# Side-chain swaps in a minibinder against a type III secretion chaperone

The target was a type III secretion system chaperone from Hydrogenophaga.

Target sequence: MPCLITEEDAAQLLEQAQLSLGEVVHFLHPQPGHWCALFPDGESFQLEWSRQWTRLVLIADLGSPAQGREREALNLALSYNALWRQIGNLRMARDGGAGALTLIGELGPSHAEPKAFEAALVHFDGMRRWWRVALARVGDEPLEHTVSASLWAARV

Starting binder sequence: MTLNEKYEKIFDIAMDAAEELAKLSSKKEALKEVEKTVKKFKKEGKIDPNFLMDALLGAIAMILYEKN

Structure prediction before any mutation:
């Protein structure tokens, strides 16, 4: 029965996800309890087993805000975190080094089913990529024209 | 199309939808309409509904909280 309670459980789930995702992503395992998800375009994120908190932690670099936009970007990140009831297991934080923002996700027992685990990884990567675009465009004017629901769906 | 180009399109779609939702009278109403929009797109099967939900919430945060 699938579980996500130990580092070994996480390793097994990641091995299964590697098989299922095929050539979309490659998981490196540089040291015990740590993995790196590598994508063909050179993008990556880190995974770390937290023994203390019994969860797999996903960590992605979202980049630094444009010069002069740091306050606005940080306010946006905090505003996003305030929507925790809707976003669930994701949050934004600031890495103290270069002022870069990070996306943090946590996977626990509710993600232990292999398909749910895989879906959570894909979701985290999608949100990582979305936030990198969004943070690069902080301060841009929103589009004034809306599209119909049918055109909106067709755009993706 | 590159993966980055795909996410730029998703960003634009999310911002367009959030801009329309921001015309609603309250943040609570906007969040409720996000849920309805996600359910509609789930029926159409074109995009992961959880990803769409989070992207729309991000776009709404950009529009509503920047204006405050």
């Amino acid at each position: 029965m699938p579980c996500l309670i130990t580092e070994e459980d996480a390793a097994q789930l990641l091995e299964q996800a590697q098989l299922s995702l095929g050539e979309v992503v490659h998981f490196l395992h540089p040291q015990p309890g740590h993995w790196c998800a590598l994508f063909p375009d050179g993008e990556s994120f880190q995974l770390e087993w937290s023994r203390q908190w019994t969860r797999l932690v996903l960590i992605a670099d979202l980049g630094s805000p444009a010069q002069g936009r740091e306050r606005e970007a940080l306010n946006l990140a905090l505003s996003y975190n305030a929507l925790w009831r809707q976003i669930g297991n994701l949050r934004m934080a600031r890495d103290g080094g270069a002022g870069a923002l990070t996306l943090i996700g946590e996977l626990g027992p509710s993600h232990a089913e292999p398909k749910a685990f895989e879906a959570a990884l894909v979701h985290f990567d999608g949100m990582r990529r979305w936030w990198r675009v969004a943070l690069a465009r902080v301060g841009d004017e929103p589009l004034e024209h809306t599209v119909s629901a049918s055109l909106w769906a067709a755009r993706v | 199309m590159t993966l980055n180009e795909k996410y730029e399109k998703i960003f634009d779609i999310a911002m367009d939808a959030a801009e329309e939702l921001a015309k609603l009278s309250s943040k609570k109403e906007a969040l409720k309409e996000v849920e309805k929009t996600v359910k509609k797109f789930k029926k159409e099967g074109k995009i992961d509904p959880n990803f769409l939900m989070d992207a729309l919430l991000g776009a709404i945060a950009m529009i509503l909280y920047e204006k405050n």

All structures and binding effects described here were computed rather than measured.

## Step 1: Phe51 to His

The complex with the binder bearing Phe51 to His was predicted to be looser than with the starting sequence. Phe51, on the binder's third helix, had rested against the target's Gly126, Met127 and Trp130. The variant could not be placed reliably, perhaps because a smaller, more polar ring covered that patch less well in this background. The swap was dropped.

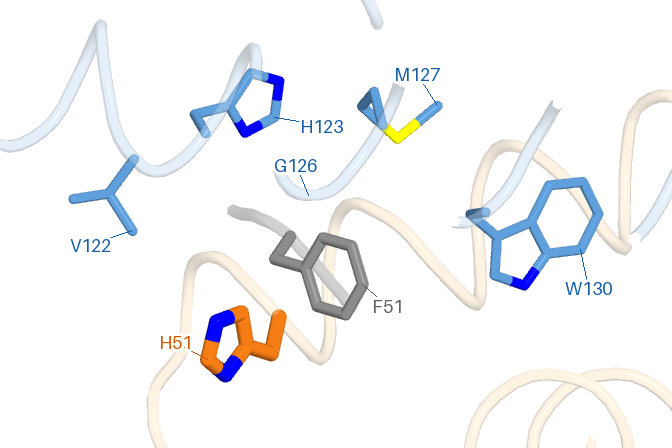
Binder Phe51 to His, with the old side chain gray, the new one orange, and target residues including Gly126, Met127 and Trp130 blue. Dashes in these pictures mark polar contacts in a single prediction; only those that persist from model to model count as bonds in the text.

## Step 2: Phe11 to Arg

With Phe11 to Arg, the binder's affinity was expected to fall. From the first helix, Phe11 had touched the target's Trp130, Val133, Ala134 and Arg137. A positive charge may have been unwelcome on that largely nonpolar surface beside another arginine, though no dependable structure emerged to show it. The parent sequence stayed.

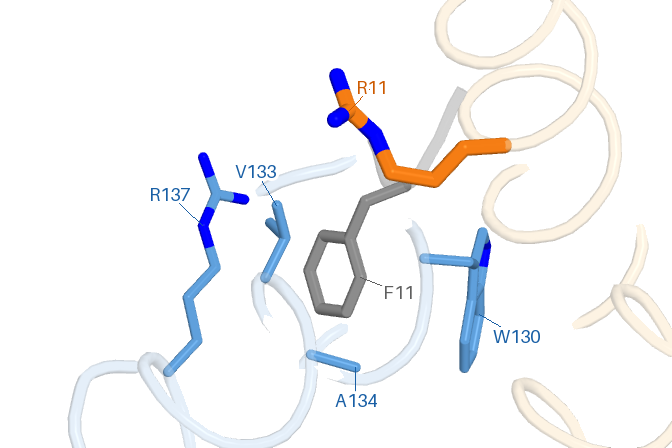
Binder Phe11 to Arg, with target Trp130, Val133, Ala134 and Arg137.

## Step 3: Ala61 to Asp

The binding prediction for Ala61 to Asp was a loss. This third-helix alanine had only grazed the target's Leu76, Tyr80 and Leu83. The variant had no trustworthy placement, but the cost of burying a carboxylate among hydrophobic residues was a plausible cause. Alanine was retained.

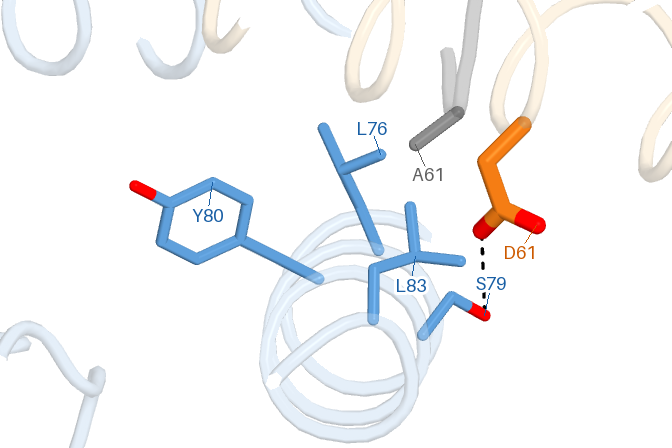
Binder Ala61 to Asp, with target Leu76, Ser79, Tyr80 and Leu83.

## Step 4: Ala61 to Leu

The modelled complex with Ala61 to Leu was far tighter than with the parent sequence. Leucine settled against the target's Leu76, Ser79, Tyr80 and Leu83, apparently filling space that alanine had left open. Among the changes elsewhere, binder Glu8 gained a salt bridge to target Arg137. This variant became the parent sequence.

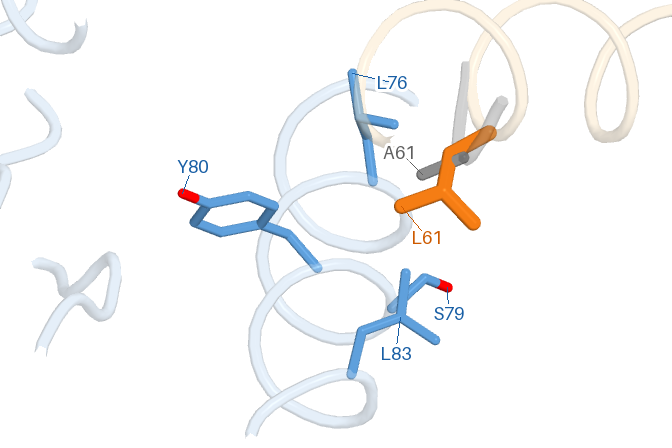
Binder Ala61 to Leu, with target Leu76, Ser79, Tyr80 and Leu83.

## Step 5: Leu61 to Phe

When the binder carried Leu61 to Phe, its predicted affinity fell sharply. Leucine's fit against the target helix from Leu76 to Leu83 gave way to an uncertain binding mode. Phenylalanine was also hydrophobic, so its larger, rigid ring was the likely problem. Leu61 stayed.

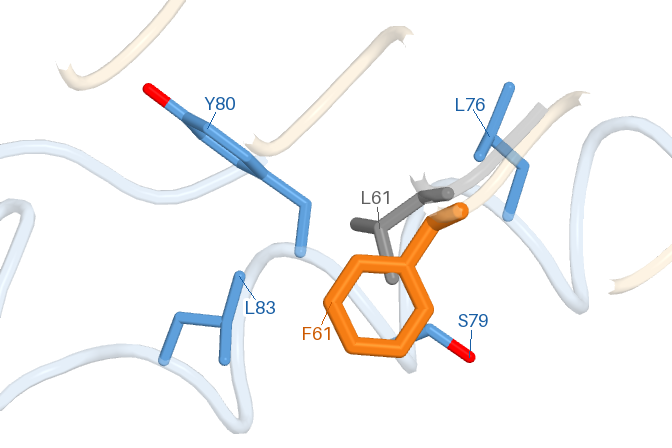
Binder Leu61 to Phe, with target Leu76, Ser79, Tyr80 and Leu83.

## Step 6: Met62 to Ile

The computed binding call for Met62 to Ile was essentially no change. This third-helix methionine had reached the target's Leu76, Ala134 and Val138, whereas isoleucine kept only Leu76. The binder moved and shed some first-helix contacts with target Leu143 and Trp152, which suggested that these contributed little. The swap was not adopted.

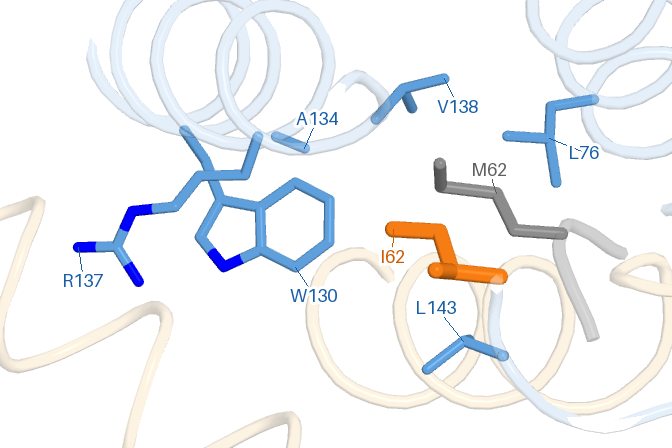
Binder Met62 to Ile, with target residues including Leu76, Ala134 and Val138.

## Step 7: Ala55 to Val

The binder bearing Ala55 to Val was predicted to form a tighter complex than the parent sequence. On the third helix, alanine had contacted the target's Trp130 and Trp152, while valine lay against Met127 and Trp130. Its extra methyl groups probably fitted that hydrophobic surface more closely. Val55 was carried forward with Leu61.

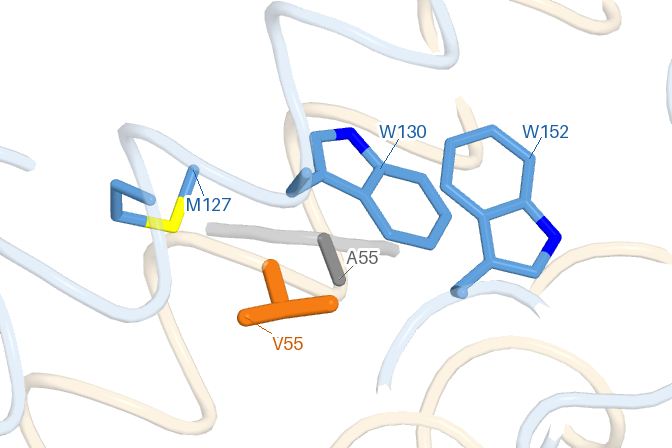
Binder Ala55 to Val, with target Met127, Trp130 and Trp152.

## Step 8: Leu31 to Phe

With Leu31 to Phe on the second helix, affinity was expected to drop. Both side chains leaned on target Leu83, but the binder repositioned. Its Tyr65 gained a hydrogen bond to target Ser79, while its Asp54 lost one to target His123, possibly a poor exchange. Leucine was kept.

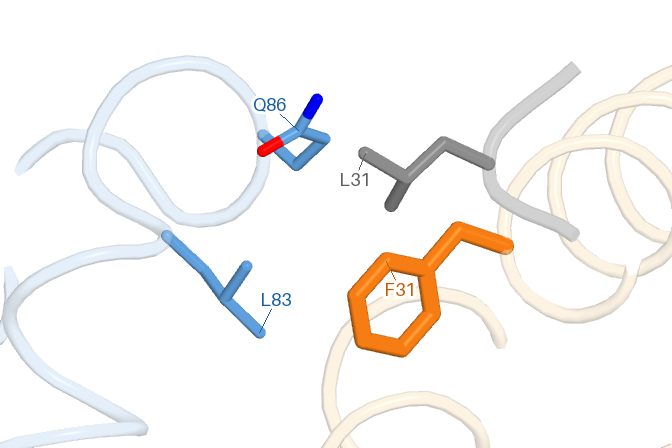
Binder Leu31 to Phe, with target Leu83 and Gln86.

## Step 9: Phe51 to His, Met62 to Val and Glu66 to Gln

The binding prediction for Phe51 to His, Met62 to Val and Glu66 to Gln together was a gain. With these third-helix swaps the binder resettled. His51 kept phenylalanine's contacts with target His123, Gly126 and Met127 but lost Val122. Binder Val62 still touched target Leu76 and traded Ala134 and Val138 for Trp130 and Trp131. Binder Gln66 gave up glutamate's hydrogen bond to the backbone of target Gly139 and found no lasting partner.

All three were carried forward, and none could be credited individually. His51 had been unfavorable alone in the starting sequence, so either its surroundings now suited it or the other swaps outweighed its cost.

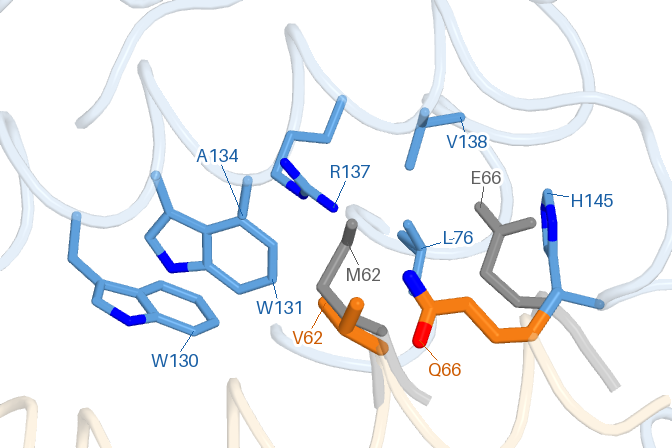
Binder Met62 to Val and Glu66 to Gln, with target residues including Leu76, Trp130, Trp131 and Val138.

## Step 10: Asp54 to Glu

The modelled complex with Asp54 to Glu was far looser than with the parent sequence. Both acids hydrogen-bonded from the third helix to the target's Tyr80 and His123, but glutamate no longer nestled against Tyr80. The binder was displaced, and its Leu3 and Tyr7 left target Val122. The longer side chain seemed to preserve the hydrogen bonds at the expense of the surrounding fit. Asp54 stayed.

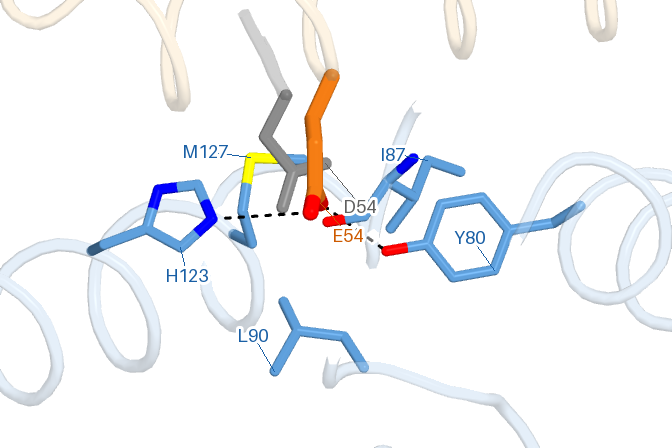
Binder Asp54 to Glu, with target residues including Tyr80, His123 and Met127.

## Step 11: Ala22 to Trp

When the binder carried Ala22 to Trp, its computed affinity fell steeply. Neither side chain at this first-helix position made stable contact with the target, so direct interactions did not explain the result. The effect may have come through a change in seating, as binder Leu3 and Tyr7 again left target Val122. The swap was discarded.

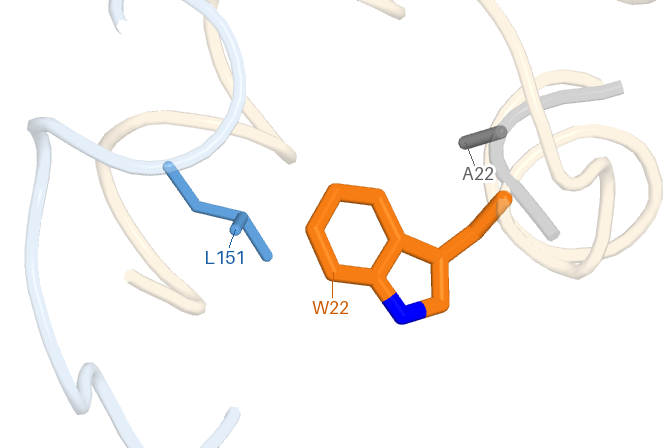
Binder Ala22 to Trp, with target Leu151.

## Step 12: Phe11 to Asn

The computed binding call for Phe11 to Asn was a gain. Phenylalanine had by now been lying against target Gly126 and Trp130, whereas asparagine merely brushed Trp130, and binder Asp54 lost contact with target Ile87. These thinner contacts did not account for the improvement. Arginine had been tried in a different parent sequence, so the two were not directly comparable. Asn11 was carried forward.

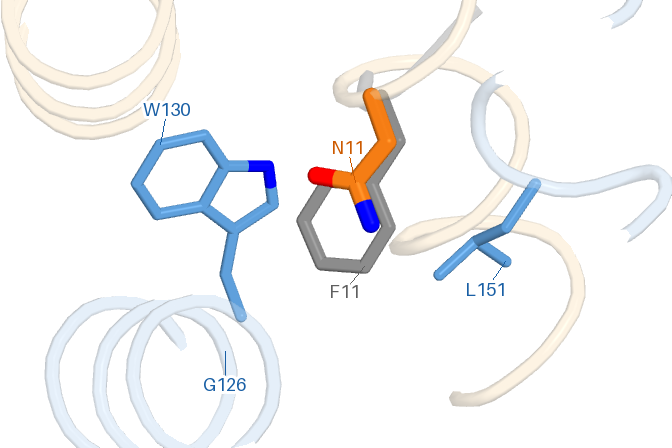
Binder Phe11 to Asn, with target Gly126, Trp130 and Leu151.

## Step 13: Gly58 to Ser

The complex with Gly58 to Ser was predicted to be about as tight as with the parent sequence. This third-helix glycine had skimmed the target's Trp130 and Trp131, and serine met them more fully as the binder adjusted. The cost of burying a hydroxyl may have offset the closer contact. Glycine stayed.

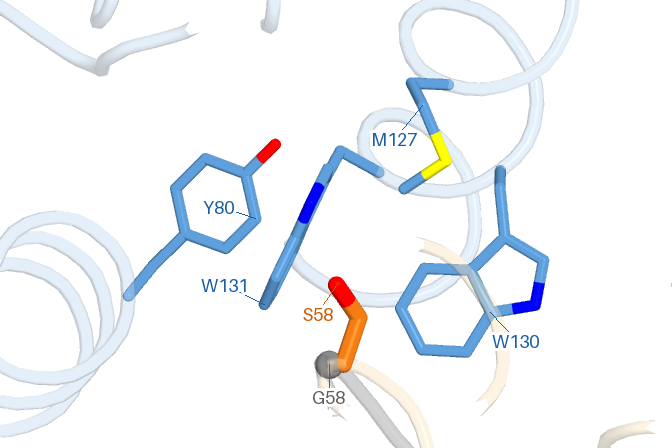
Binder Gly58 to Ser, with target Tyr80, Met127, Trp130 and Trp131.

## Step 14: Glu8 to Gln

With Glu8 to Gln, affinity was expected to hold steady. This first-helix glutamate no longer had its earlier salt bridge to target Arg137, and glutamine found no regular partner either, so the charge probably mattered little. The parent sequence was unchanged.

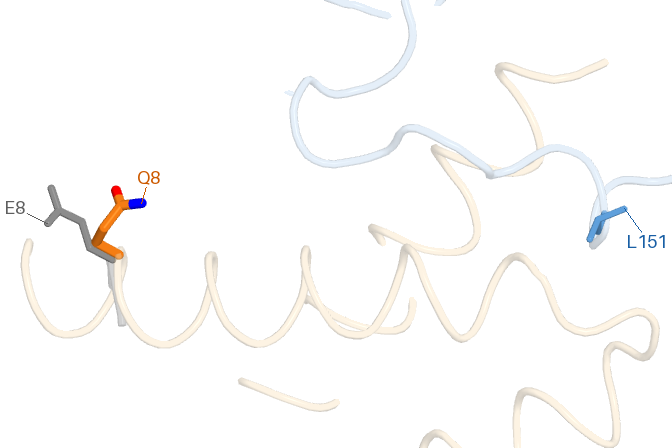
Binder Glu8 to Gln, with target Leu151.

## Step 15: Met15 to Leu, Ser25 to Asp and Gly58 to Ser

The binding prediction for Met15 to Leu, Ser25 to Asp and Gly58 to Ser together was no appreciable change. On the binder's first helix, Leu15 lost methionine's contact with target Trp152, while loop position 25 engaged the target in neither form. Binder Ser58 again pressed against target Trp130 and Trp131. Small effects could have cancelled, and none of the swaps was kept.

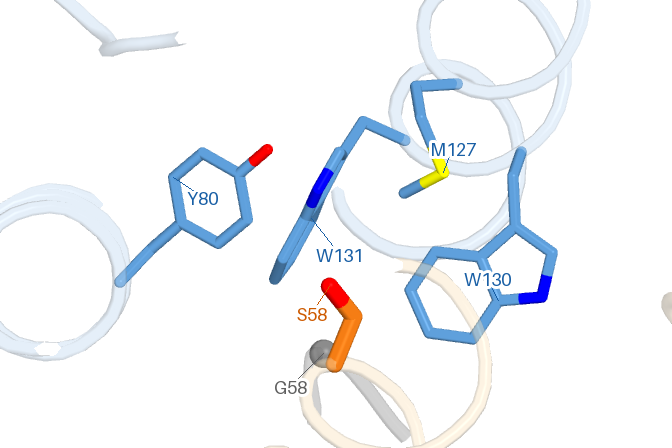
Binder Gly58 to Ser, with target Tyr80, Met127, Trp130 and Trp131.

## Step 16: Tyr65 to Ala

The modelled complex with Tyr65 to Ala was about as tight as with the parent sequence. Near the end of the third helix, tyrosine had lightly touched the target's Asn75, Leu76 and Val138, while alanine sat against Leu76. The ring appeared dispensable, but the swap was not adopted.

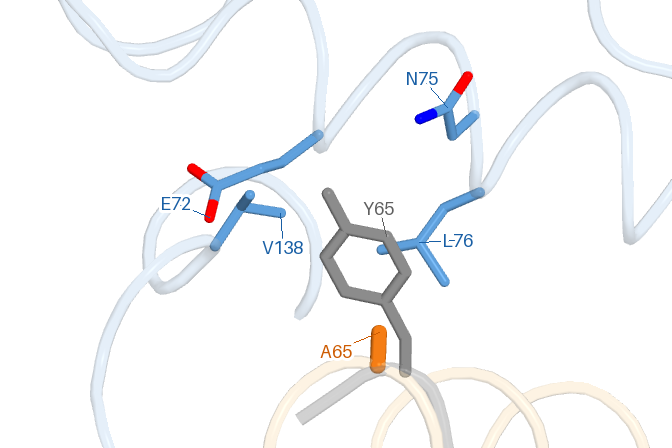
Binder Tyr65 to Ala, with target Glu72, Asn75, Leu76 and Val138.

## The final design

The best design came from step 12 and combined Phe11 to Asn, Phe51 to His, Ala55 to Val, Ala61 to Leu, Met62 to Val and Glu66 to Gln. Its predicted binding was far better than that of the starting sequence, and its interface was modelled with confidence.

Final binder sequence: MTLNEKYEKINDIAMDAAEELAKLSSKKEALKEVEKTVKKFKKEGKIDPNHLMDVLLGAILVILYQKN

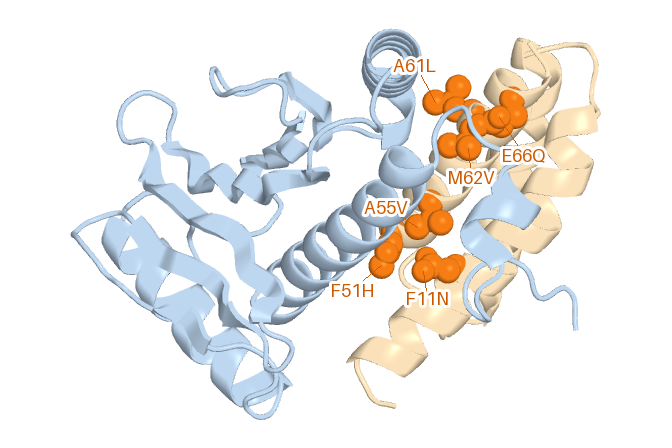
The whole final complex, with the target pale blue, the binder pale orange and the side chains that differ from the start as orange spheres.

## What this target wanted from a binder

The predictions favored an interface carried by the binder's third helix, with moderately sized aliphatic side chains. The clearest cases were Leu61, against target Ser79, Tyr80 and Leu83, and Val55, against target Met127 and Trp130. At binder position 54 they favored the short acid aspartate, hydrogen-bonded to target Tyr80 and His123. Binder His51 and Val62 flanked this core, though they were favored only in combination with Gln66.

Around it, binder Leu31 and Leu57 covered target Leu83 and Gln86, while binder Leu3 and Tyr7 met target Val122. Of these, only position 31 was varied. At binder position 11, small, neutral asparagine was preferred to phenylalanine in the later background.

The predictions argued against aspartate or phenylalanine at binder position 61, a longer acid at 54, aromatic bulk at 22 or 31 and, at least in the starting sequence, arginine at 11. They favored side chains sized to their sites, and extra contact alone did not reliably improve predicted binding.